Editing a nanobody against a putative SET domain protein

The surface this nanobody covers has two main parts: a helix rich in charged side chains, and a neighboring patch of strand and loop that offers nonpolar groups and exposed backbone. It belongs to a putative SET domain-containing protein from the leotiomyceta fungi, possibly just one domain of it. All structures and outcomes here are predictions, with no binding measurements behind them.

Target sequence: MRAVYWSINRSWEAYIEGSVGPSDFMRTPFGAAYQIVTIEGKGRGIIASRDIAAGEVVLRETPVLVAPIDSSNFLLFLLLPQKAIEAVPLLHNAHPQERPFSLRQDIPLHRLLDIFSGIMSTNSFGVTATNCQIGILLLTGSLFNHSDTPNVARTWDAEKEQEIFVSLRDIKKGEELVHDYVPGVQGRTRREKLKQYGI

Starting nanobody: QVQLVQSGGGLVQAGGSLRLSCAASVRFYFIPIMGWYRQAPGKQRELVADISSSGDTEYADSGKGRFTISRDNAKNTVYLQMNRLKPEDTAVYYCHAEYGKFFPGEAWGQGTQVTVSS

The two are predicted to dock like this:
């Protein structure tokens, strides 16, 4: 079983700690090729902050959660550090709960697991590591929207244990950066898998 | 690995009805497609019906109008209601699932004999 770990960039950490508000959460790191924005009808998204050359790395990110693909993934949330438990619910959940929740200590365990399961279903991706297939959850990387005609692709760096987002073509400043959530999948199966992401 | 547990089947007179059930061994796996195939002696295995996790159905012509497929996503269980059965429906019926969110997986049940007597 792979050990659970997380890494949170400074903007996410400050937001979780309450030292910055939601608008500060959307700040782009200095010099980044991307900018986090609100896109009408899509919620949050990512656009090019400048012209980007084909093959350029746009984002390199350590996942907040790395877990085996198998059926036990959601139980690993019990092992997350407190900051990770607080950060994950900030992600979109296409499988909404019938009742609102608070991250106060009185949340029943089954409710918390249902919430995290929905967030994993909406935001996680599979990657092929050196020795196994794993599921990853990203914070910033989860803000890229899906497209059937992507301009960005994901690649796993097994040595650094990071996901790399690489441009597939020249991209102009202001264009939305989008990737295929389910590459290599076609037909009815593709449609069903995309529904897990809310698409 | 996902295992499929089938129930139902048996011997029935022509014109009768049977209901087949098939449950996946784990309830929290994503299973985009579940369905039923059948194989009569000396023939190739053929689709009978399938249903997606969103409820989209497909039926083979041989059972259209007589067979109804349904699915309980909370239990990862698929059902086949077979009405107005004919001797030509005699076959071994196999549950089938495509599963997995990120990487493809496939499972088959062990088969259930359905025999329709004249």
């Amino acid at each position: 079983m792979r050990a659970v770990y997380w890494s949170i960039n400074r903007s996410w950490e400050a937001y979780i700690e309450g030292s910055v508000g939601p608008s500060d959460f959307m700040r782009t790191p200095f010099g980044a090729a991307y900018q986090i924005v609100t896109i009408e009808g899509k919620g949050r998204g990512i656009i090019a902050s400048r012209d980007i050359a084909a093959g350029e790395v746009v984002l390199r990110e350590t996942p907040v959660l790395v877990a085996p693909i198998d059926s036990s993934n959601f139980l690993l949330f019990l092992l997350l550090p407190q900051k990770a438990i607080e950060a994950v619910p900030l992600l979109h959940n296409a499988h909404p709960q019938e009742r609102p929740f608070s991250l106060r200590q009185d949340i029943p365990l089954h409710r918390l697991l249902d919430i995290f399961s929905g967030i994993m279903s909406t935001n996680s991706f599979g990657v092929t590591a050196t020795n196994c297939q794993i599921g990853i959850l990203l914070l910033t990387g989860s803000l890229f929207n899906h497209s059937d005609t992507p301009n960005v692709a994901r690649t796993w760096d097994a040595e650094k244990e990071q996901e790399i987002f690489v441009s597939l073509r020249d991209i102009k400043k202001g264009e939305e950066l989008v990737h295929d959530y389910v590459p290599g999948v076609q037909g009815r199966t593709r449609r069903e898998k995309l529904k897990q992401y809310g698409i | 690995q996902v295992q499929l547990v089938q129930s139902g089947g048996g011997l029935v007179q022509a014109g009768g009805s049977l209901r087949l059930s098939c449950a996946a061994s784990v309830r929290f796996y994503f299973i985009p497609i579940m369905g039923w195939y059948r194989q009569a002696p000396g023939k190739q295995r053929e689709l009978v019906a399938d249903i997606s996790s969103s409820g989209d159905t497909e039926y083979a012509d041989s059972g259209k109008g007589r067979f109804t497929i349904s699915r309980d996503n909370a239990k990862n269980t698929v059902y086949l209601q077979m009405n107005r059965l004919k001797p030509e429906d005699t076959a071994v019926y196999y549950c089938h699932a495509e599963y997995g969110k990120f990487f493809p997986g496939e499972a088959w049940g062990q088969g259930t004999q359905v025999t329709v007597s004249s």

Residues are numbered sequentially along each chain, without an antibody numbering scheme. At the start, the binder's CDR1 and CDR2 loops lie against the target helix around R188 and E192, while the tip of CDR3 reaches the target's I69 and G126. Each step edits the baseline, the best design so far, and is compared with it.

Step 1. What happens with S53K and S54Y in CDR2, together with F103L in CDR3?

Result: The variant scores far below the baseline. In the starting design, both serines hydrogen bond to the target's E192, S54 also bonds to its K195, and F103 rests on its I69, G126, V127 and Q133. No reliable pose emerges for the variant. Lysine and tyrosine may be too large for the serines' places, but the three edits cannot be judged separately.

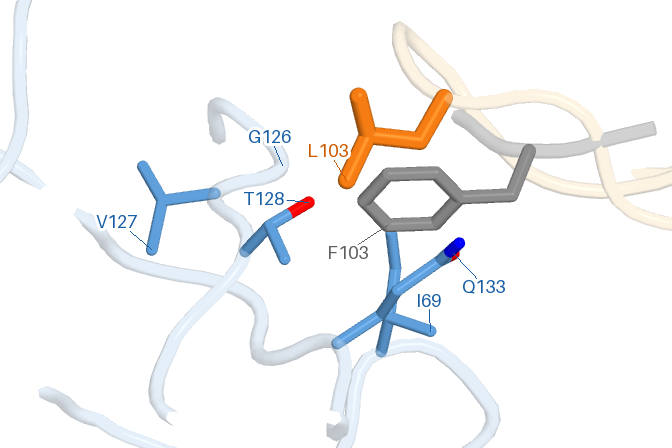
F103L beside target I69, G126, V127 and Q133, with the old side chain gray, the new one orange and target residues blue. These views use one predicted model apiece and draw its polar contacts as dashes; only those that persist from model to model count as bonds in the text.

Step 2. How does S54Y fare alongside E58I in CDR2 and F103T in CDR3?

Result: The calculation strongly disfavors the set. Isoleucine cannot make E58's salt bridge to the target's R188, threonine offers less packing surface than F103, and the small serine at 54 is again replaced by a ring. With no dependable model of the complex, the cause stays open.

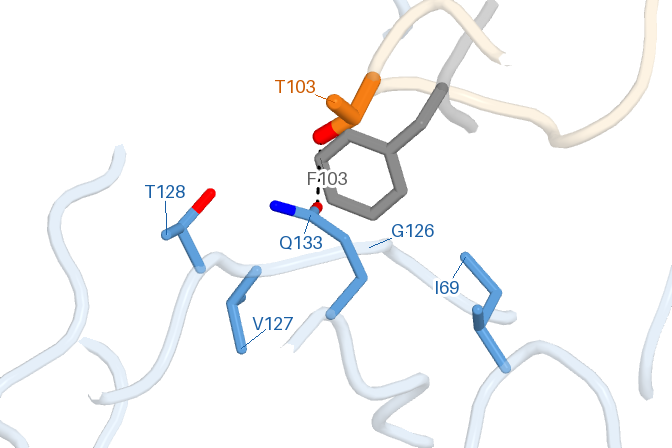
F103T near target I69, G126, V127 and Q133.

Step 3. What does D50K, in CDR2, do on its own?

Result: It falls far below the baseline. D50 forms a salt bridge with the target's R188, and lysine swaps that negative partner for a longer, positive side chain. The variant has no convincing pose to inspect, but lost attraction and added repulsion are a likely explanation.

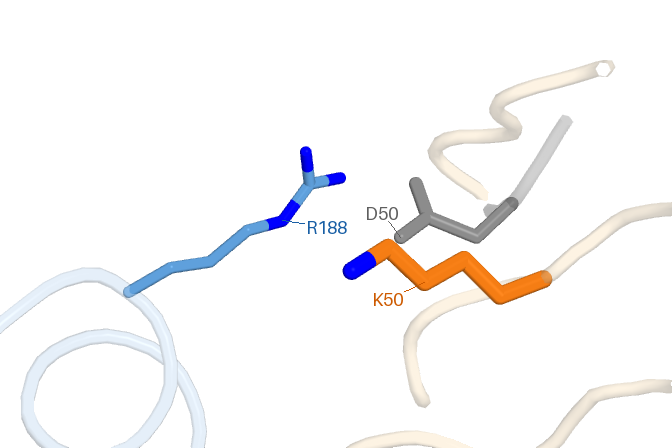
D50K and target R188.

Step 4. What about F30L in CDR1?

Result: It scores about level with the baseline and is not kept. F30 lies across the target's E192, K193 and Q196. Leucine packs only against Q196, and its backbone hydrogen bonds to that residue. As the pose shifts, the binder's F28 picks up target A67 and M120, while the binder's K101 loses its hydrogen bonds to target S121 and K193. Gains and losses may roughly cancel.

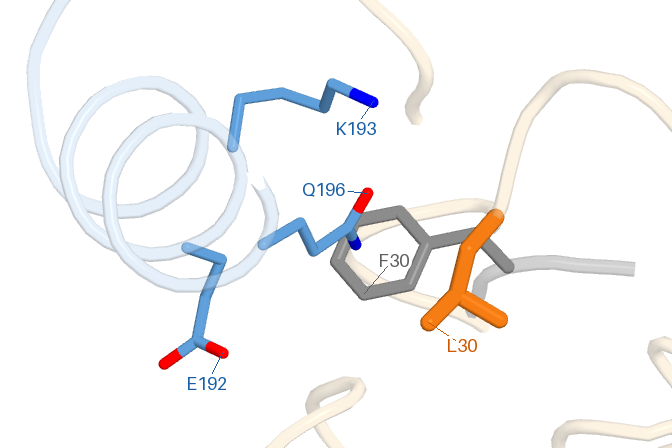
F30L near target E192, K193 and Q196.

Step 5. How does the design respond to G100F in CDR3?

Result: The edit is favored, and it becomes the baseline. Glycine only grazes the target's K193, whereas phenylalanine packs against both K193 and V182. A valine and the hydrocarbon stem of a lysine make good neighbors for a ring, so it probably fills unused space. The pose also moves: the binder's K101 trades its earlier bonds for one to the backbone of target S71, and the binder's D56 gains a salt bridge to target K195.

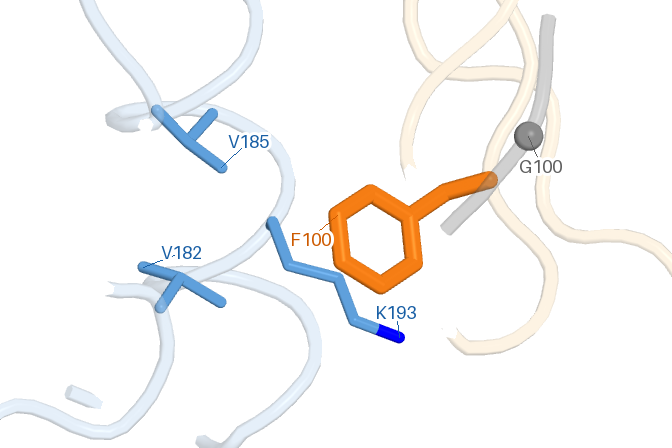
G100F with target V182, V185 and K193.

Step 6. And K101H, next door in CDR3?

Result: This scores above the baseline and is carried forward. Lysine and histidine both hydrogen bond to the backbone of the target's S71, so the contacts do not explain the gain. One possibility is that the shorter, stiffer histidine gives up less freedom in making that bond.

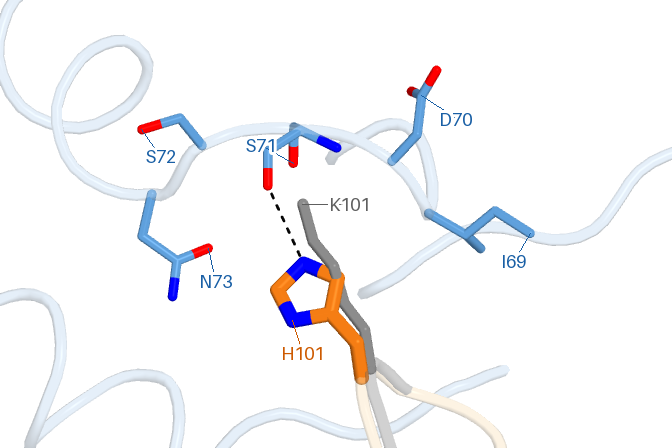
K101H beside the target segment from I69 to N73.

Step 7. What comes of combining F28S in CDR1, S54D in CDR2 and F103G in CDR3?

Result: The combination lands far below the baseline. F28 packs on the target's F74, L113 and S117, while serine hardly reaches the surface. Glycine at 103 keeps none of the ring's steady contacts. Aspartate at 54 gains a salt bridge to target K195, but replaces hydrogen bonds to target E192 with a negative charge close to that glutamate. The binder's S52 loses its bond to E192 too. Repulsion is a plausible contributor, though no edit is isolated.

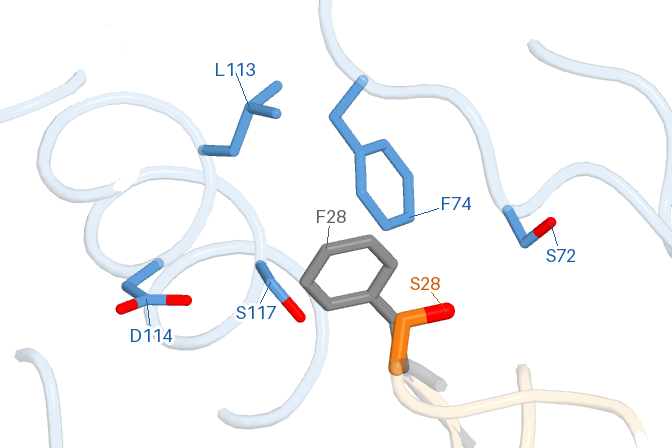
F28S near target S72, F74, L113 and S117.

Step 8. How do Y29E, F30L and P32I, all in CDR1, work together?

Result: They are disfavored. Position 29 only brushes the target with either side chain. Isoleucine at 32 keeps proline's contacts with target T189 and E192 and adds K193, but leucine at 30 has no steady contact here. The binder's F28 also leaves target L113 and S117, and its S53 switches from target E192 to Q196. Since F30L alone was neutral on the earlier baseline, the loss may reflect a broader rearrangement of the loop.

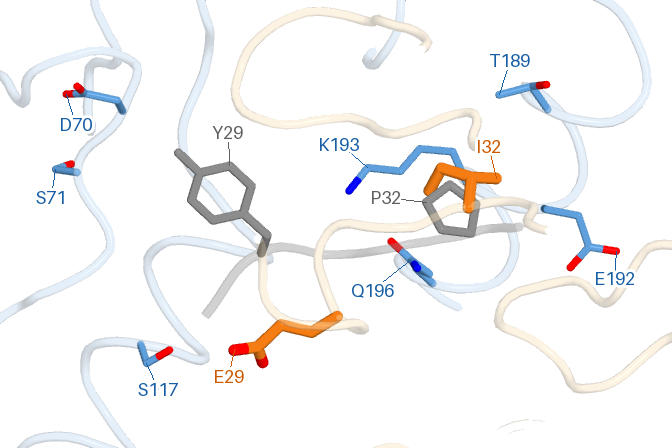
P32I and Y29E, with target residues including S117, T189, E192, K193 and Q196.

Step 9. What follows from E58K in CDR2 plus H101P and F103V in CDR3?

Result: The calculation puts this far below the baseline. Lysine reverses the charge facing the target's R188, proline cannot donate a hydrogen bond to its S71 and restricts the loop's backbone, and valine is much smaller than F103. No trustworthy pose is found to show which change matters.

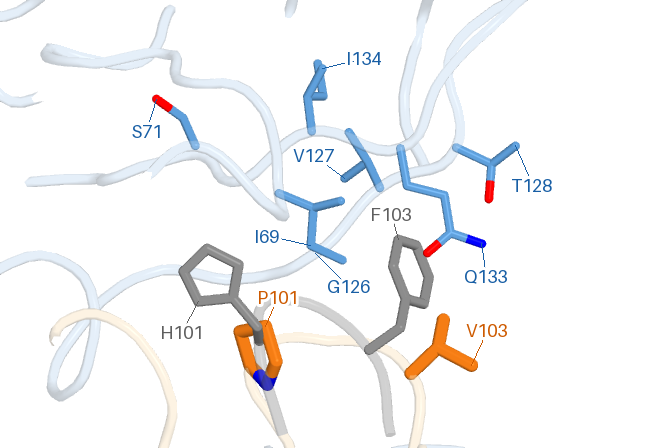
F103V and H101P near target I69, S71, G126 and V127.

Step 10. What about Y29R in CDR1 with F102M and F103Y in CDR3?

Result: This set is heavily disfavored. In the baseline, Y29 makes only glancing contact, but F102 nestles among the target's I69, M120, S124 and G135, with a backbone-to-backbone hydrogen bond to its G126. Flexible methionine might anchor that spot less well, though the added charge at 29 or hydroxyl at 103 could also be responsible. The variant's placement is too uncertain to tell.

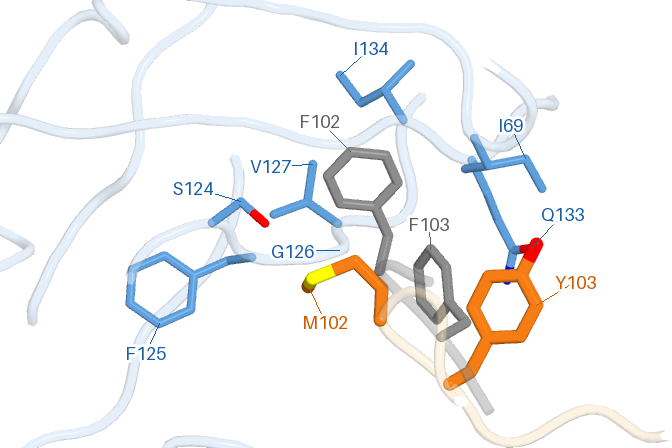
F102M and F103Y, laid onto the earlier design's pose, near target I69, S124, F125, G126 and V127.

Step 11. What does E58K do alone?

Result: It scores about the same, so the baseline stays. The salt bridge to the target's R188 gives way to two positive charges near each other, at no evident cost. Perhaps this lysine has room to turn toward solvent. The same arginine thus tolerates a charge reversal at binder position 58 but not at 50, and E58K by itself does not account for step 9.

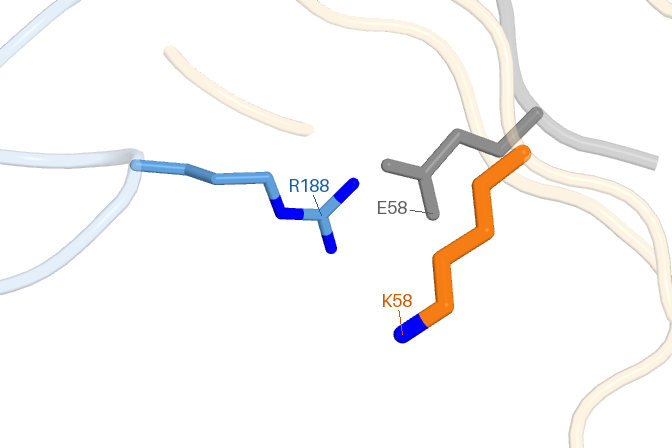
E58K and target R188.

Step 12. What is the effect of S53G in CDR2?

Result: The design drops far below the baseline. Serine hydrogen bonds to the target's E192, which glycine scarcely touches. CDR1 changes too: F30 leaves target E192 and F28 leaves target L113 and S117, while Y29 and F30 find other contacts. The missing hydroxyl probably matters, and glycine's flexibility may add to the disruption.

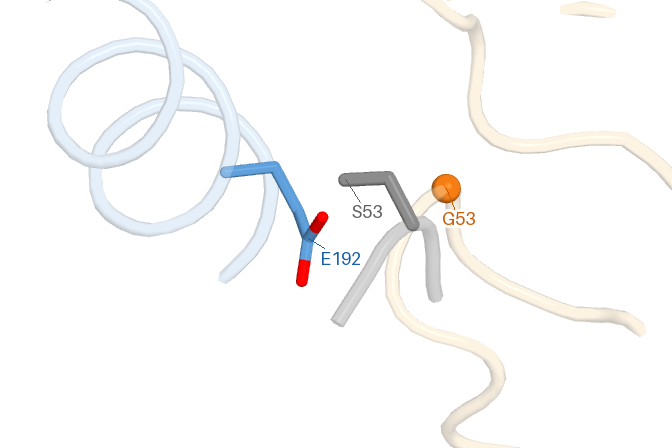
S53G and target E192.

Step 13. How do F28D in CDR1, E58K in CDR2 and F103G in CDR3 fare together?

Result: The trio scores above the baseline, and all three edits are kept. Position 28 exchanges its packing on target F74, L113 and S117 for contact with N73, including a hydrogen bond to its backbone, a natural role for aspartate. K58 lies against target R188 without a salt bridge. G103 only skims the surface, but the binder's F100, H101 and F102 gain contacts with target T189, D70 and F125, respectively. Removing the ring may let CDR3 settle differently. No single edit can be credited, though the result shows that F103 is dispensable in this setting.

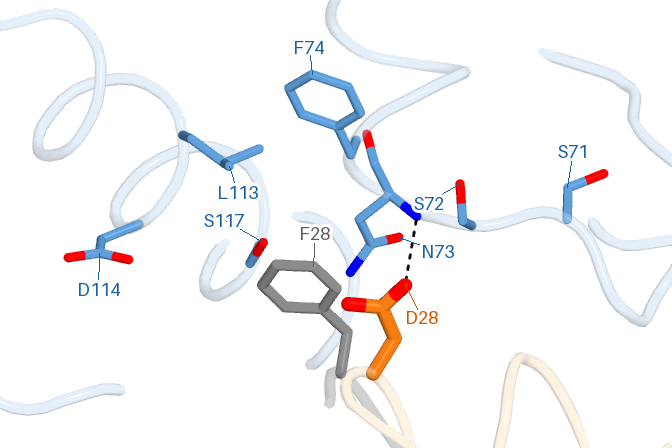
F28D with target residues including N73, F74, L113 and S117.

Step 14. What happens with D28M in CDR1, K58Q in CDR2 and E98R in CDR3?

Result: The calculation disfavors them by a wide margin. Methionine loses the bond to target N73 and finds no steady partner, while glutamine has little contact with target R188. Arginine at 98 touches target T189 but lacks glutamate's hydrogen bond to it, and brings positive charge toward a helix that already carries plenty. The pose shifts, taking the binder's F30 off target E192, K193 and Q196. Any of the edits could contribute.

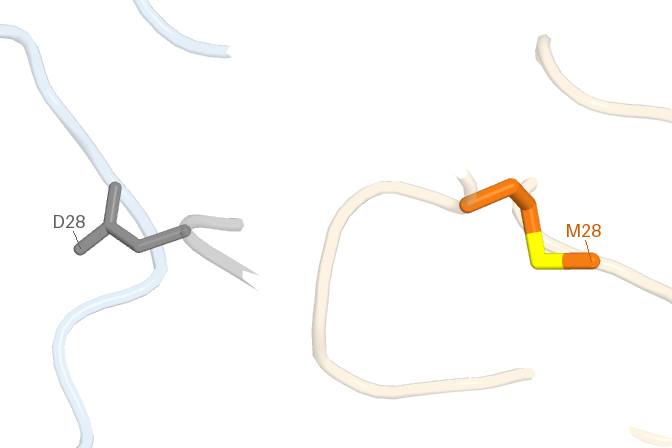
D28M, with the old binder laid onto the new pose and no target residue close enough to draw.

Step 15. What about F100M in CDR3?

Result: Methionine scores below the baseline. F100 by now packs on the target's V182, V185, T189 and K193, and methionine keeps these except V182. The binder's S54 regains a bond to target K195, but its K58 now has an unfavorable charge pairing with target R188. A broad, rigid ring seems to fill this site better than a flexible chain.

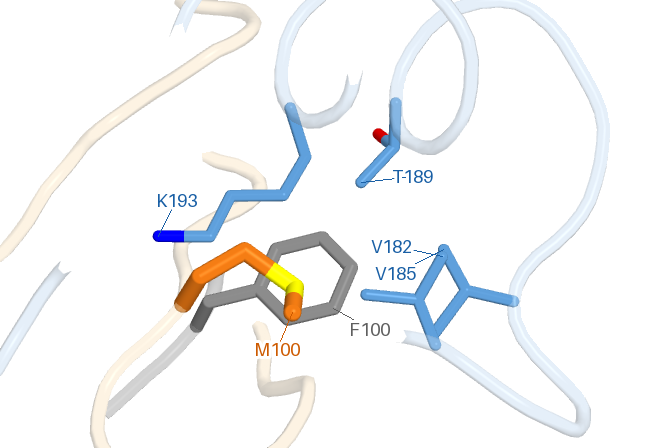
F100M among target V182, V185, T189 and K193.

The best design overall comes from step 13 and carries F28D, E58K, G100F, K101H and F103G. It scores far above the start, and its interface is predicted with confidence.

Final nanobody: QVQLVQSGGGLVQAGGSLRLSCAASVRDYFIPIMGWYRQAPGKQRELVADISSSGDTKYADSGKGRFTISRDNAKNTVYLQMNRLKPEDTAVYYCHAEYFHFGPGEAWGQGTQVTVSS

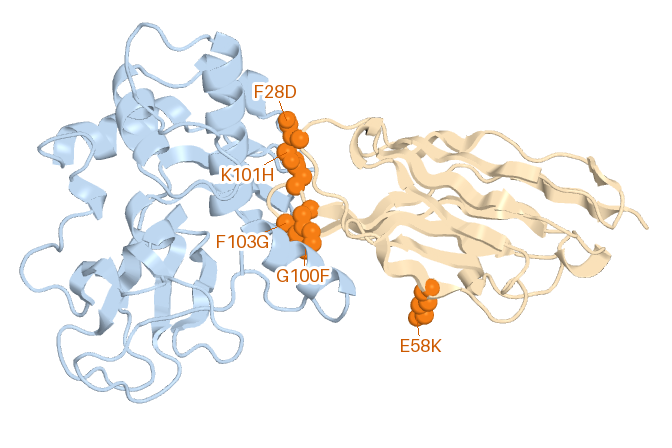
The final complex, with the target pale blue, the binder pale orange and side chains that differ from the start shown as orange spheres.

Against this target, the predictions favor a binder that meets the charged helix with well-placed polar groups. The clearest cases are aspartate at 50, paired with target R188, and serine at 53, bonded to target E192. The binder's S52 and S54 also bond to E192, its D56 pairs with target R191, and its E98 bonds to target T189, though none is tested alone. F30 covers the same helix, with leucine tolerated as a single edit.

In CDR3, the predictions favor phenylalanine at 100, reaching target V182 and K193, and histidine over lysine at 101, facing the backbone of target S71. F102 holds the patch around target I69 and G126 and is worth keeping, on less direct evidence. Position 58 accepts either charge, while aspartate at 28 and glycine at 103 are supported only in combination. The edits to avoid are a positive charge at 50, loss of the serine side chain at 53, and glycine or methionine in place of the ring at 100. Bulky or acidic residues at 54 also call for caution, since they appear only in combinations that score far below their baseline.